User: The target is a DUF1330 domain-containing protein from Bradyrhizobium.

Target sequence: MIIFPFGFYVLDGKTPVYVGNDLEAQNTVRAWMEANPDQIRLGFDEVGPMQVLTVFQGSDHGASRSRMDQAPLLFETTISGAPDDLEARRRYNDYDAALGGHAELVGLANSRLS

Starting nanobody, numbered sequentially along the chain: EVQLVESGGGLVQPGGSLRLSCAASGFKFSLYYMSWVRQAPGKGLEWVATIYDDDDGADYVDSVKGRFTISRDNAKKSLYLQMNSLRAEDTAVYYCAKEQTYENYRWIFYRGQGTLVTVSS

Folding the sequences together gives this model.
Amino acid sequence: MIIFPFGFYVLDGKTPVYVGNDLEAQNTVRAWMEANPDQIRLGFDEVGPMQVLTVFQGSDHGASRSRMDQAPLLFETTISGAPDDLEARRRYNDYDAALGGHAELVGLANSRLS
Amino acid sequence: EVQLVESGGGLVQPGGSLRLSCAASGFKFSLYYMSWVRQAPGKGLEWVATIYDDDDGADYVDSVKGRFTISRDNAKKSLYLQMNSLRAEDTAVYYCAKEQTYENYRWIFYRGQGTLVTVSS
């Protein structure tokens, strides 16, 4: 039996829901994410050649190590389609914080166009 | 395209040591968690260790804690596994793996072809 040191999650609205930490949980969450693409994509913006994408991940490799009281980093925003020095990845433990971070990175991407 | 190439496997006696390497290309290596997974003969995949991005540290399956050390060199885009105090049950094909991510509207998990470690008297 495979047991992971991190957990697998789905979303209920904006709230991550723990499913488990074994292979069965991983498969469950993968299937849920494939069935719910609109729920896992929080935001997407094109800024010139760059893309800013915010998604729900469904697993958090750092939660068991980062904090005793658990603050899983299940949301992330990336900037891609740019030179390596502009590529960025930020993680969040909160849905609305991730949306705020998305807006900030869109602003950064716009400022780098000028 | 993502490429992961493992090396450093071989035959070693119990109690010995071995260092695995993984060369990565096709993505900004420093932004992603990286893992080692292994598959013993006739068994399923087992997660071994994960190293987080800089400053977040690493996690290990209980059976290798204190014996194995995962490390990375972001400048060389390389992942390593130092394996000490090897046991027969560590015999497996070891795979380097990139953190599962959302790409092109799909969840993608990349791993290499693997490197065989045999621990035998």
């Amino acid at each position: 039996m495979i047991i992971f040191p991190f957990g697998f999650y789905v979303l209920d609205g904006k709230t991550p829901v723990y499913v488990g930490n074994d292979l069965e949980a991983q498969n469950t969450v993968r299937a849920w994410m494939e069935a719910n693409p609109d729920q896992i994509r929080l935001g997407f913006d094109e800024v010139g050649p760059m893309q800013v994408l915010t998604v729900f991940q469904g697993s958090d490799h750092g939660a068991s190590r980062s904090r005793m009281d658990q603050a899983p980093l299940l949301f992330e925003t990336t900037i891609s389609g740019a030179p390596d020095d502009l590529e960025a990845r930020r993680r969040y433990n909160d849905y609305d914080a991730a949306l705020g971070g998305h807006a900030e990175l869109v602003g950064l991407a716009n400022s780098r166009l000028s | 395209e993502v490429q992961l190439v493992e090396s450093g496997g071989g035959l070693v006696q119990p109690g010995g040591s071995l260092r695995l390497s993984c060369a990565a290309s096709g993505f900004k290596f420093s932004l992603y968690y990286m893992s080692w997974v292994r598959q013993a003969p006739g068994k399923g995949l087992e997660w071994v260790a994960t190293i987080y991005d800089d400053d977040d540290g690493a996690d290990y399956v209980d059976s290798v804690k204190g014996r194995f050390t995962i490390s990375r060199d972001n400048a060389k885009k390389s992942l390593y596994l130092q394996m000490n105090s090897l046991r027969a049950e560590d015999t497996a094909v070891y795979y380097c793996a990139k953190e599962q991510t959302y790409e092109n509207y799909r969840w993608i998990f990349y791993r290499g072809q693997g490197t065989l470690v045999t621990v035998s008297s």

All structures, and all gains or losses in binding, are computed rather than measured.

True or false: the D54L+Q100P+I108T variant is predicted to bind less tightly than the starting nanobody.

Expert: False; it is predicted to bind more tightly and becomes the incumbent. In CDR2, Asp54 has no stable partner, whereas Leu54 rests against target Arg91. In CDR3, Pro100 only grazes the target, as glutamine does, and position 108 makes no lasting contact either way. Binder Tyr102 gains a backbone hydrogen bond to target Gln57. Added packing or a stiffer loop may help, but the mutations cannot be credited separately.

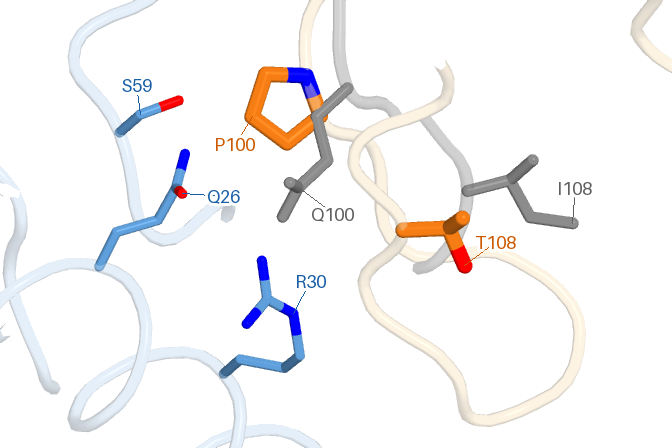
Q100P and I108T with target Gln26, Arg30 and Ser59, showing old side chains in gray, new ones in orange and target residues in blue. Here and below, any dashes link polar atoms that lie close in one sampled model; some don't hold up in repeat predictions, and the text doesn't count them.

User: What does E99D+W107L do to affinity?

Expert: It lowers predicted affinity sharply, leaving no reliable model of the complex. In the incumbent's CDR3, Glu99 forms a salt bridge with target Arg89 and a hydrogen bond with His61. Binder Trp107 lies against target Phe8, Gly58, Ser59 and the helix bearing Gln26, Val29, Arg30 and Met33, and hydrogen-bonds to Gln57. Aspartate may be too short, or leucine too small, to stand in.

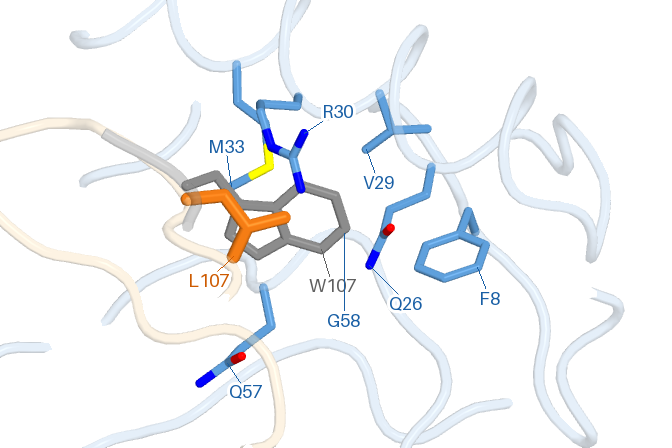
W107L with target Phe8, Gln26, Val29, Arg30, Met33 and Gln57.

User: Predict the direction in which Y33L+Y52H+W107Y shifts affinity.

Expert: Downward; affinity likely drops. In CDR1, Leu33 keeps target His61 but loses Phe6. In CDR2, His52 gives up tyrosine's contacts with target Ala63 and Ser64. Binder Tyr107 retains only Met33 from tryptophan's target patch, though it adds a hydrogen bond to His61. The nanobody shifts position, perhaps because smaller side chains fill the interface poorly.

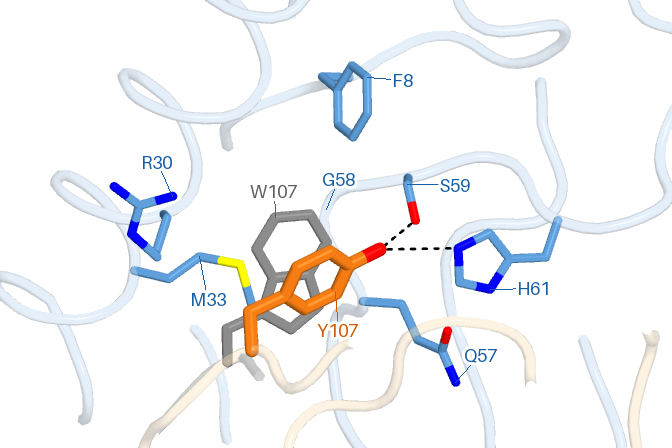
W107Y with target Phe8, Arg30, Met33, Gln57 and His61.

User: True or false: Y52R+E99R is expected to bind less tightly than the incumbent.

Expert: True, it is expected to bind far less tightly. No convincing bound arrangement emerges, so the new contacts are unknown. Binder Tyr52's ring against target Ala63 and Ser64 is removed, and position 99 turns positive where it paired with target Arg89. Charge repulsion is a plausible contributor.

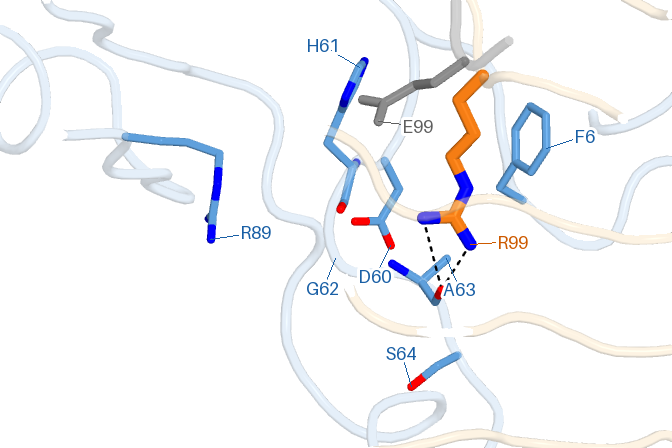
E99R with target Phe6, Asp60, His61 and Arg89.

User: What does Y105D+R106K+W107Y do to affinity?

Expert: It lowers computed affinity. Binder Asp105 replaces tyrosine's hydrogen bond to target Arg41 with a salt bridge but loses Pro37. Binder Lys106 drops a faint contact with target Glu34, and Tyr107 packs only against target Arg30. The new charge pair apparently cannot make up for the lost aromatic packing.

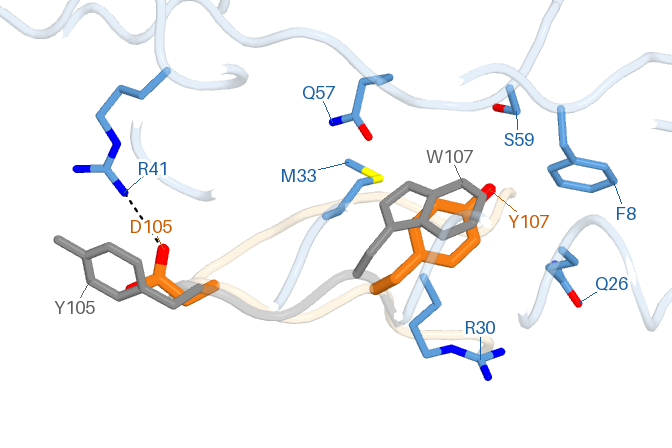
W107Y and Y105D with target Phe8, Arg30, Met33, Arg41 and Gln57.

User: Which way should E99G+P100K shift affinity?

Expert: Downward; affinity likely drops steeply, and the nanobody cannot be placed with confidence. Glycine has no side chain to reach target His61 or Arg89, while lysine adds positive charge near that region. Gaining glycine and losing proline could also loosen CDR3.

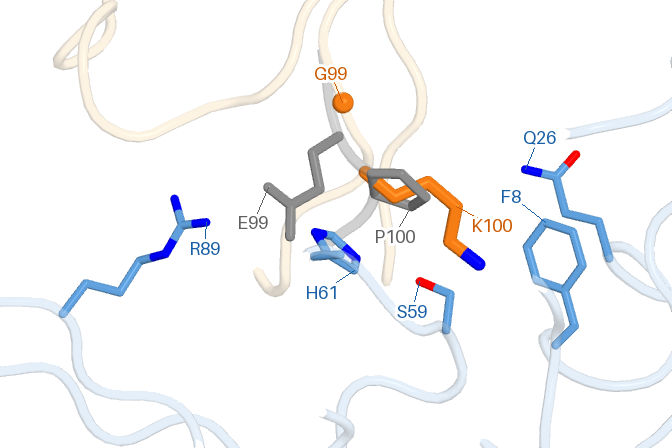
P100K and E99G with target Phe8, Gln26, Ser59, His61 and Arg89.

User: True or false: Y33V+D59W+T101Y weakens predicted binding relative to the incumbent.

Expert: True, predicted binding weakens. Where binder Thr101 merely brushes the surface, tyrosine lies against target Gln57 and His61 and hydrogen-bonds to Glu76 and Arg89. However, binder Val33 loses target Phe6, and binder Trp59 loses target Arg65. The nanobody also moves, and its Glu99 salt bridge breaks. The new contacts seem to cost more valuable ones.

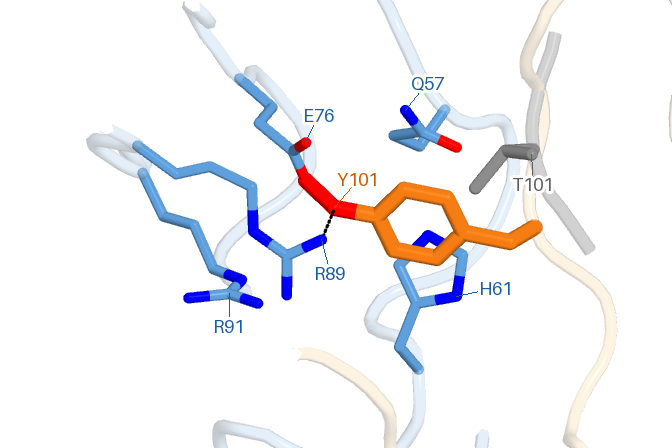
T101Y with target Gln57, His61, Glu76, Arg89 and Arg91.

User: How does L31W+Y105D+W107Y affect affinity?

Expert: It lowers modelled affinity. In CDR1, Trp31 keeps leucine's hold on target Arg89 and extends to Thr78 and Ala88. But binder Asp105 finds no lasting partner this time, and Tyr107 covers only target Arg30 and Met33. The CDR3 losses probably outweigh any CDR1 gain.

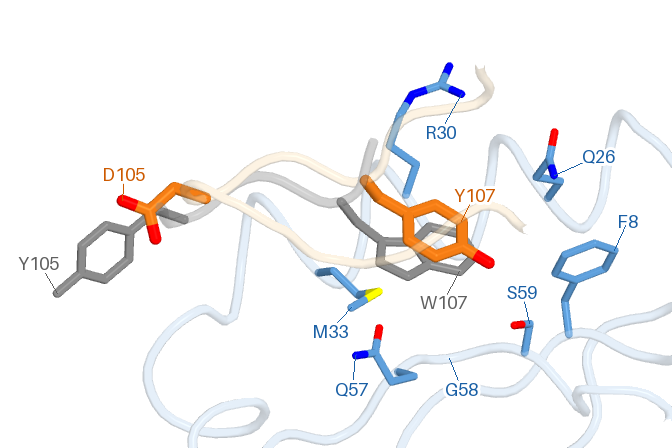
W107Y and Y105D with target Phe8, Gln26, Arg30, Met33 and Gln57.

User: Predict how Y33Q+G57S shifts affinity.

Expert: Upward; affinity likely rises, and this variant becomes the incumbent. Binder Gln33 only skims target Phe6 and His61, where tyrosine sat closely. In CDR2, Gly57 has no persistent contact, but serine meets target Arg65 and hydrogen-bonds to its backbone. That small polar addition could explain the gain, although neither mutation is tested alone.

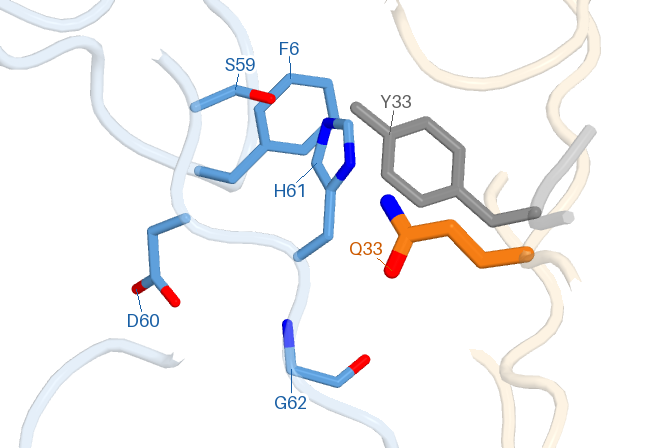
Y33Q with target Phe6, Ser59, Asp60, His61 and Gly62.

User: True or false: L54E+E99H+W107Y is predicted to bind less tightly than the incumbent.

Expert: True, and the predicted loss is large. Binder Glu54 only grazes target Ser64, which leucine now packs against. Binder His99 touches target Phe6, Ser59 and His61 but lacks the negative charge to pair with Arg89. The footprint of binder position 107 shrinks to target Arg30 and Met33, and the hydrogen bond from binder Ser57 disappears. These losses probably compound.

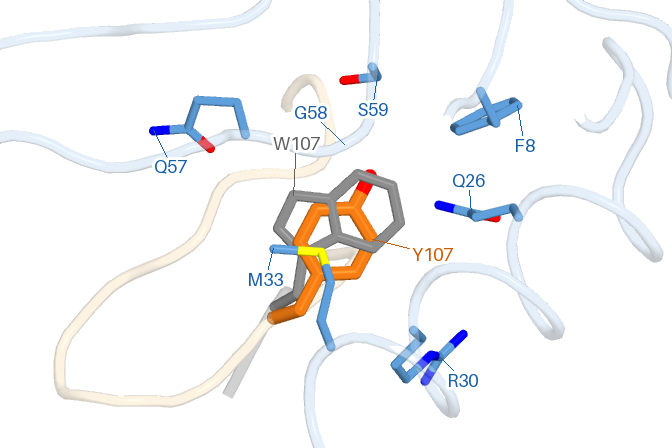
W107Y with target Phe8, Gln26, Arg30, Met33 and Ser59.

User: What does L31W+W107Y do to affinity?

Expert: It lowers expected affinity. Binder Trp31 adds contact with target Glu87 and Ala88, but binder Tyr107 holds only target Met33, and the nanobody's Glu99 salt bridge is lost. Tyrosine's single ring seems a poor substitute for the broader indole.

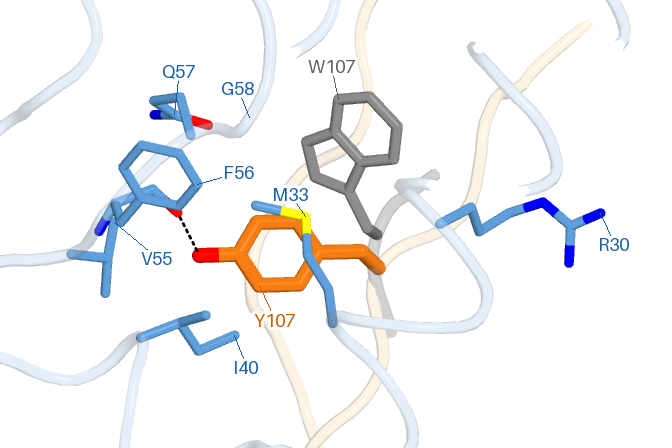
W107Y with target Arg30, Met33, Ile40, Val55, Phe56 and Gln57.

User: In which direction should L31W+Q33S move affinity?

Expert: Upward; affinity likely rises, making this the incumbent. Binder Trp31 keeps the backbone hydrogen bond to target Arg89 and spreads across Thr78, Glu87 and Ala88, beyond leucine's reach. Binder Ser33 settles against target His61, which glutamine only skims. Either mutation could drive the gain. Trp31 appears here with Trp107 intact, which suggests that W107Y burdened the earlier L31W variants.

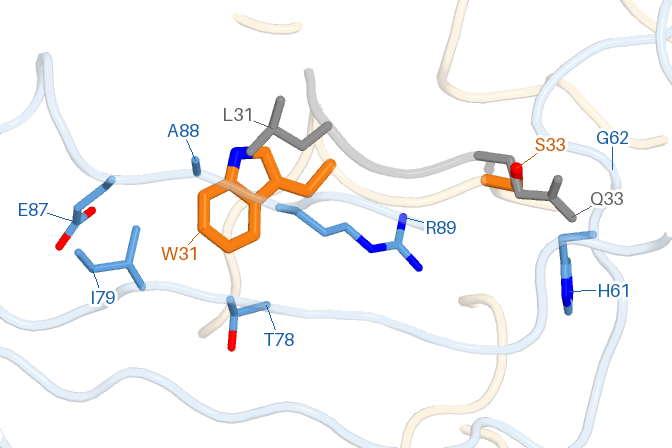
L31W and Q33S with target His61, Thr78, Glu87, Ala88 and Arg89.

User: True or false: E99L+W107Y has weaker modelled binding than the incumbent.

Expert: True, modelled binding is weaker. Binder Leu99 trades target His61 and the Arg89 salt bridge for a hydrophobic contact with Phe6. Binder Tyr107 keeps much of the target helix but loses Phe8, Gln26, Ser59 and the hydrogen bond to Gln57. The remaining packing apparently cannot replace those interactions.

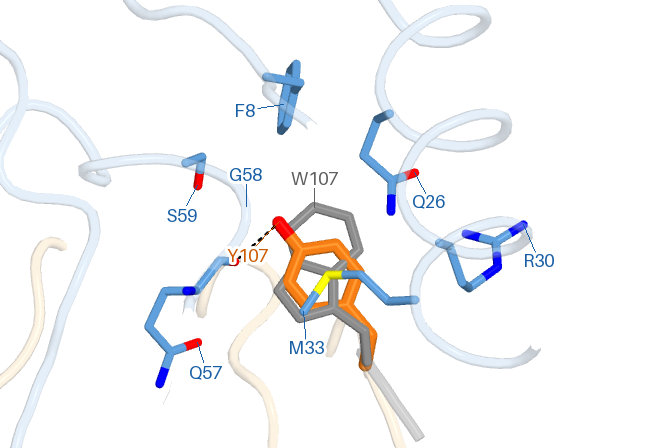
W107Y with target Phe8, Gln26, Arg30, Met33, Gln57 and Gly58.

User: What is the effect of R106P+W107Y on affinity?

Expert: It lowers predicted affinity. Binder position 106 stays marginal to the interface. Tyr107 fits well here, hydrogen-bonding to the backbone of target Gly58 and Ser59, though it loses Phe8 and Gln57. Binder Tyr32, Ser33 and Ala58 also lose contacts while others form. With such mixed changes, the contacts do not clearly explain the drop.

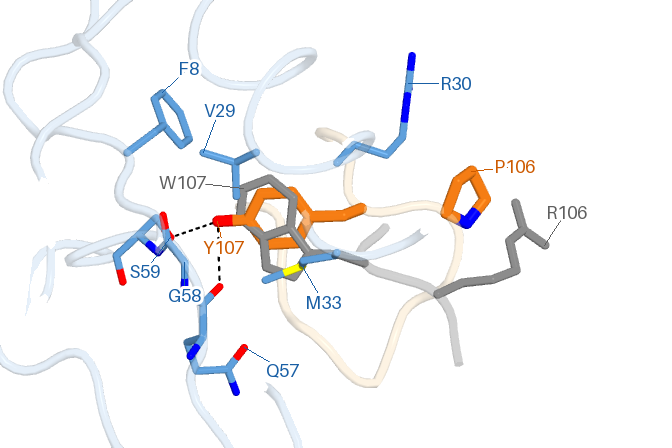
W107Y and R106P with target Phe8, Val29, Arg30, Met33, Gly58 and Ser59.

User: Predict the direction in which Y52M+R106S shifts affinity.

Expert: Downward; affinity likely falls a long way. In the incumbent, Tyr52 nestles against target loop residues His61, Ala63, Ser64, Arg65 and Met68. Methionine reaches only target Gly62, and binder Leu54 and Ser57 lose contacts with the same loop. Binder Ser106 gives up just a faint touch on target Glu34, so the missing ring is the likelier cause.

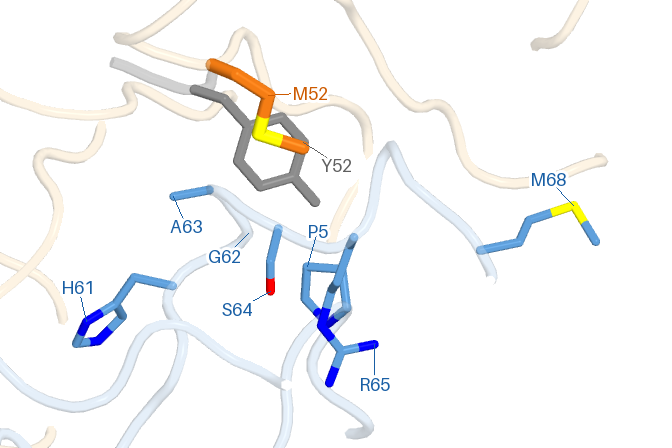
Y52M with target His61, Gly62, Ala63, Ser64, Arg65 and Met68.

User: True or false: T101R+W107Y is expected to bind less tightly than the incumbent.

Expert: True, it is expected to bind much less tightly. Binder Arg101 keeps threonine's contact with target Gln57 and forms a salt bridge with Glu76, but sits near the like-charged Arg89. Binder Tyr107 packs only against target Arg30 and Met33, and binder Ser57 and Ala58 lose their hydrogen bonds to target Arg65. Repulsion and lost contacts may together overwhelm the new charge pair.

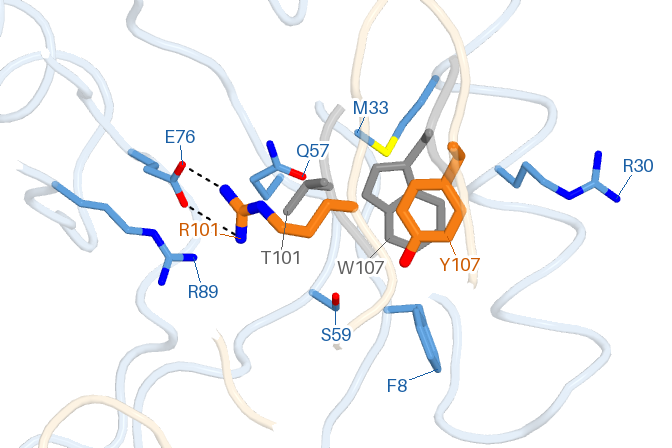
W107Y and T101R with target Arg30, Met33, Gln57, Glu76 and Arg89.

User: Which design is best overall?

Expert: The one carrying L31W+Y33S+D54L+G57S+Q100P+I108T. It is predicted to bind far better than the starting nanobody, with moderate confidence in the modelled interface.

Final sequence: EVQLVESGGGLVQPGGSLRLSCAASGFKFSWYSMSWVRQAPGKGLEWVATIYDLDDSADYVDSVKGRFTISRDNAKKSLYLQMNSLRAEDTAVYYCAKEPTYENYRWTFYRGQGTLVTVSS

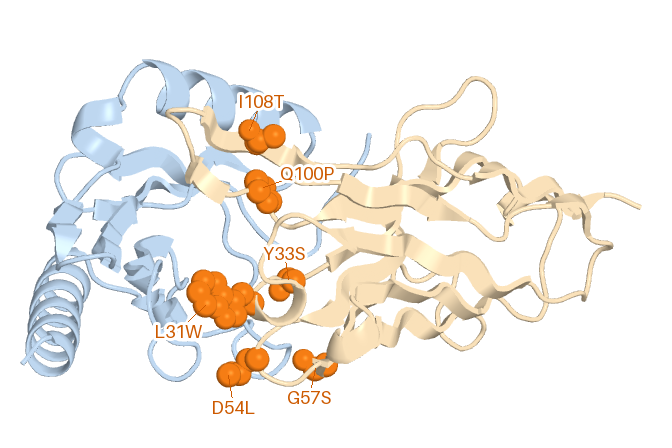
The whole final complex, with the target in pale blue, the binder in pale orange and side chains that differ from the start as orange spheres.

User: What does this target want from a binder?

Expert: The predictions favor broad aromatic side chains at separate patches: binder Trp107 against target Phe8, Gln57 and the helix around Arg30; binder Tyr52 along the target loop from His61 to Met68; and binder Trp31 over target Thr78, Ala88 and Arg89. They also favor acids facing the target's arginines, with binder Glu99 pairing with Arg89, Asp53 with Arg89 and Arg91, and Asp59 with Arg65. Around these, the best design has small polar serines at 33 and 57, leucine at 54 and proline at 100.

The predictions disfavor shrinking binder Trp107 or replacing Glu99 or Tyr52, since every such variant fares worse. They also argue against positive charge at binder positions 99 to 101, and against gaining new contacts at the expense of these anchors. Because the mutations always come in groups, each single-position preference remains an inference.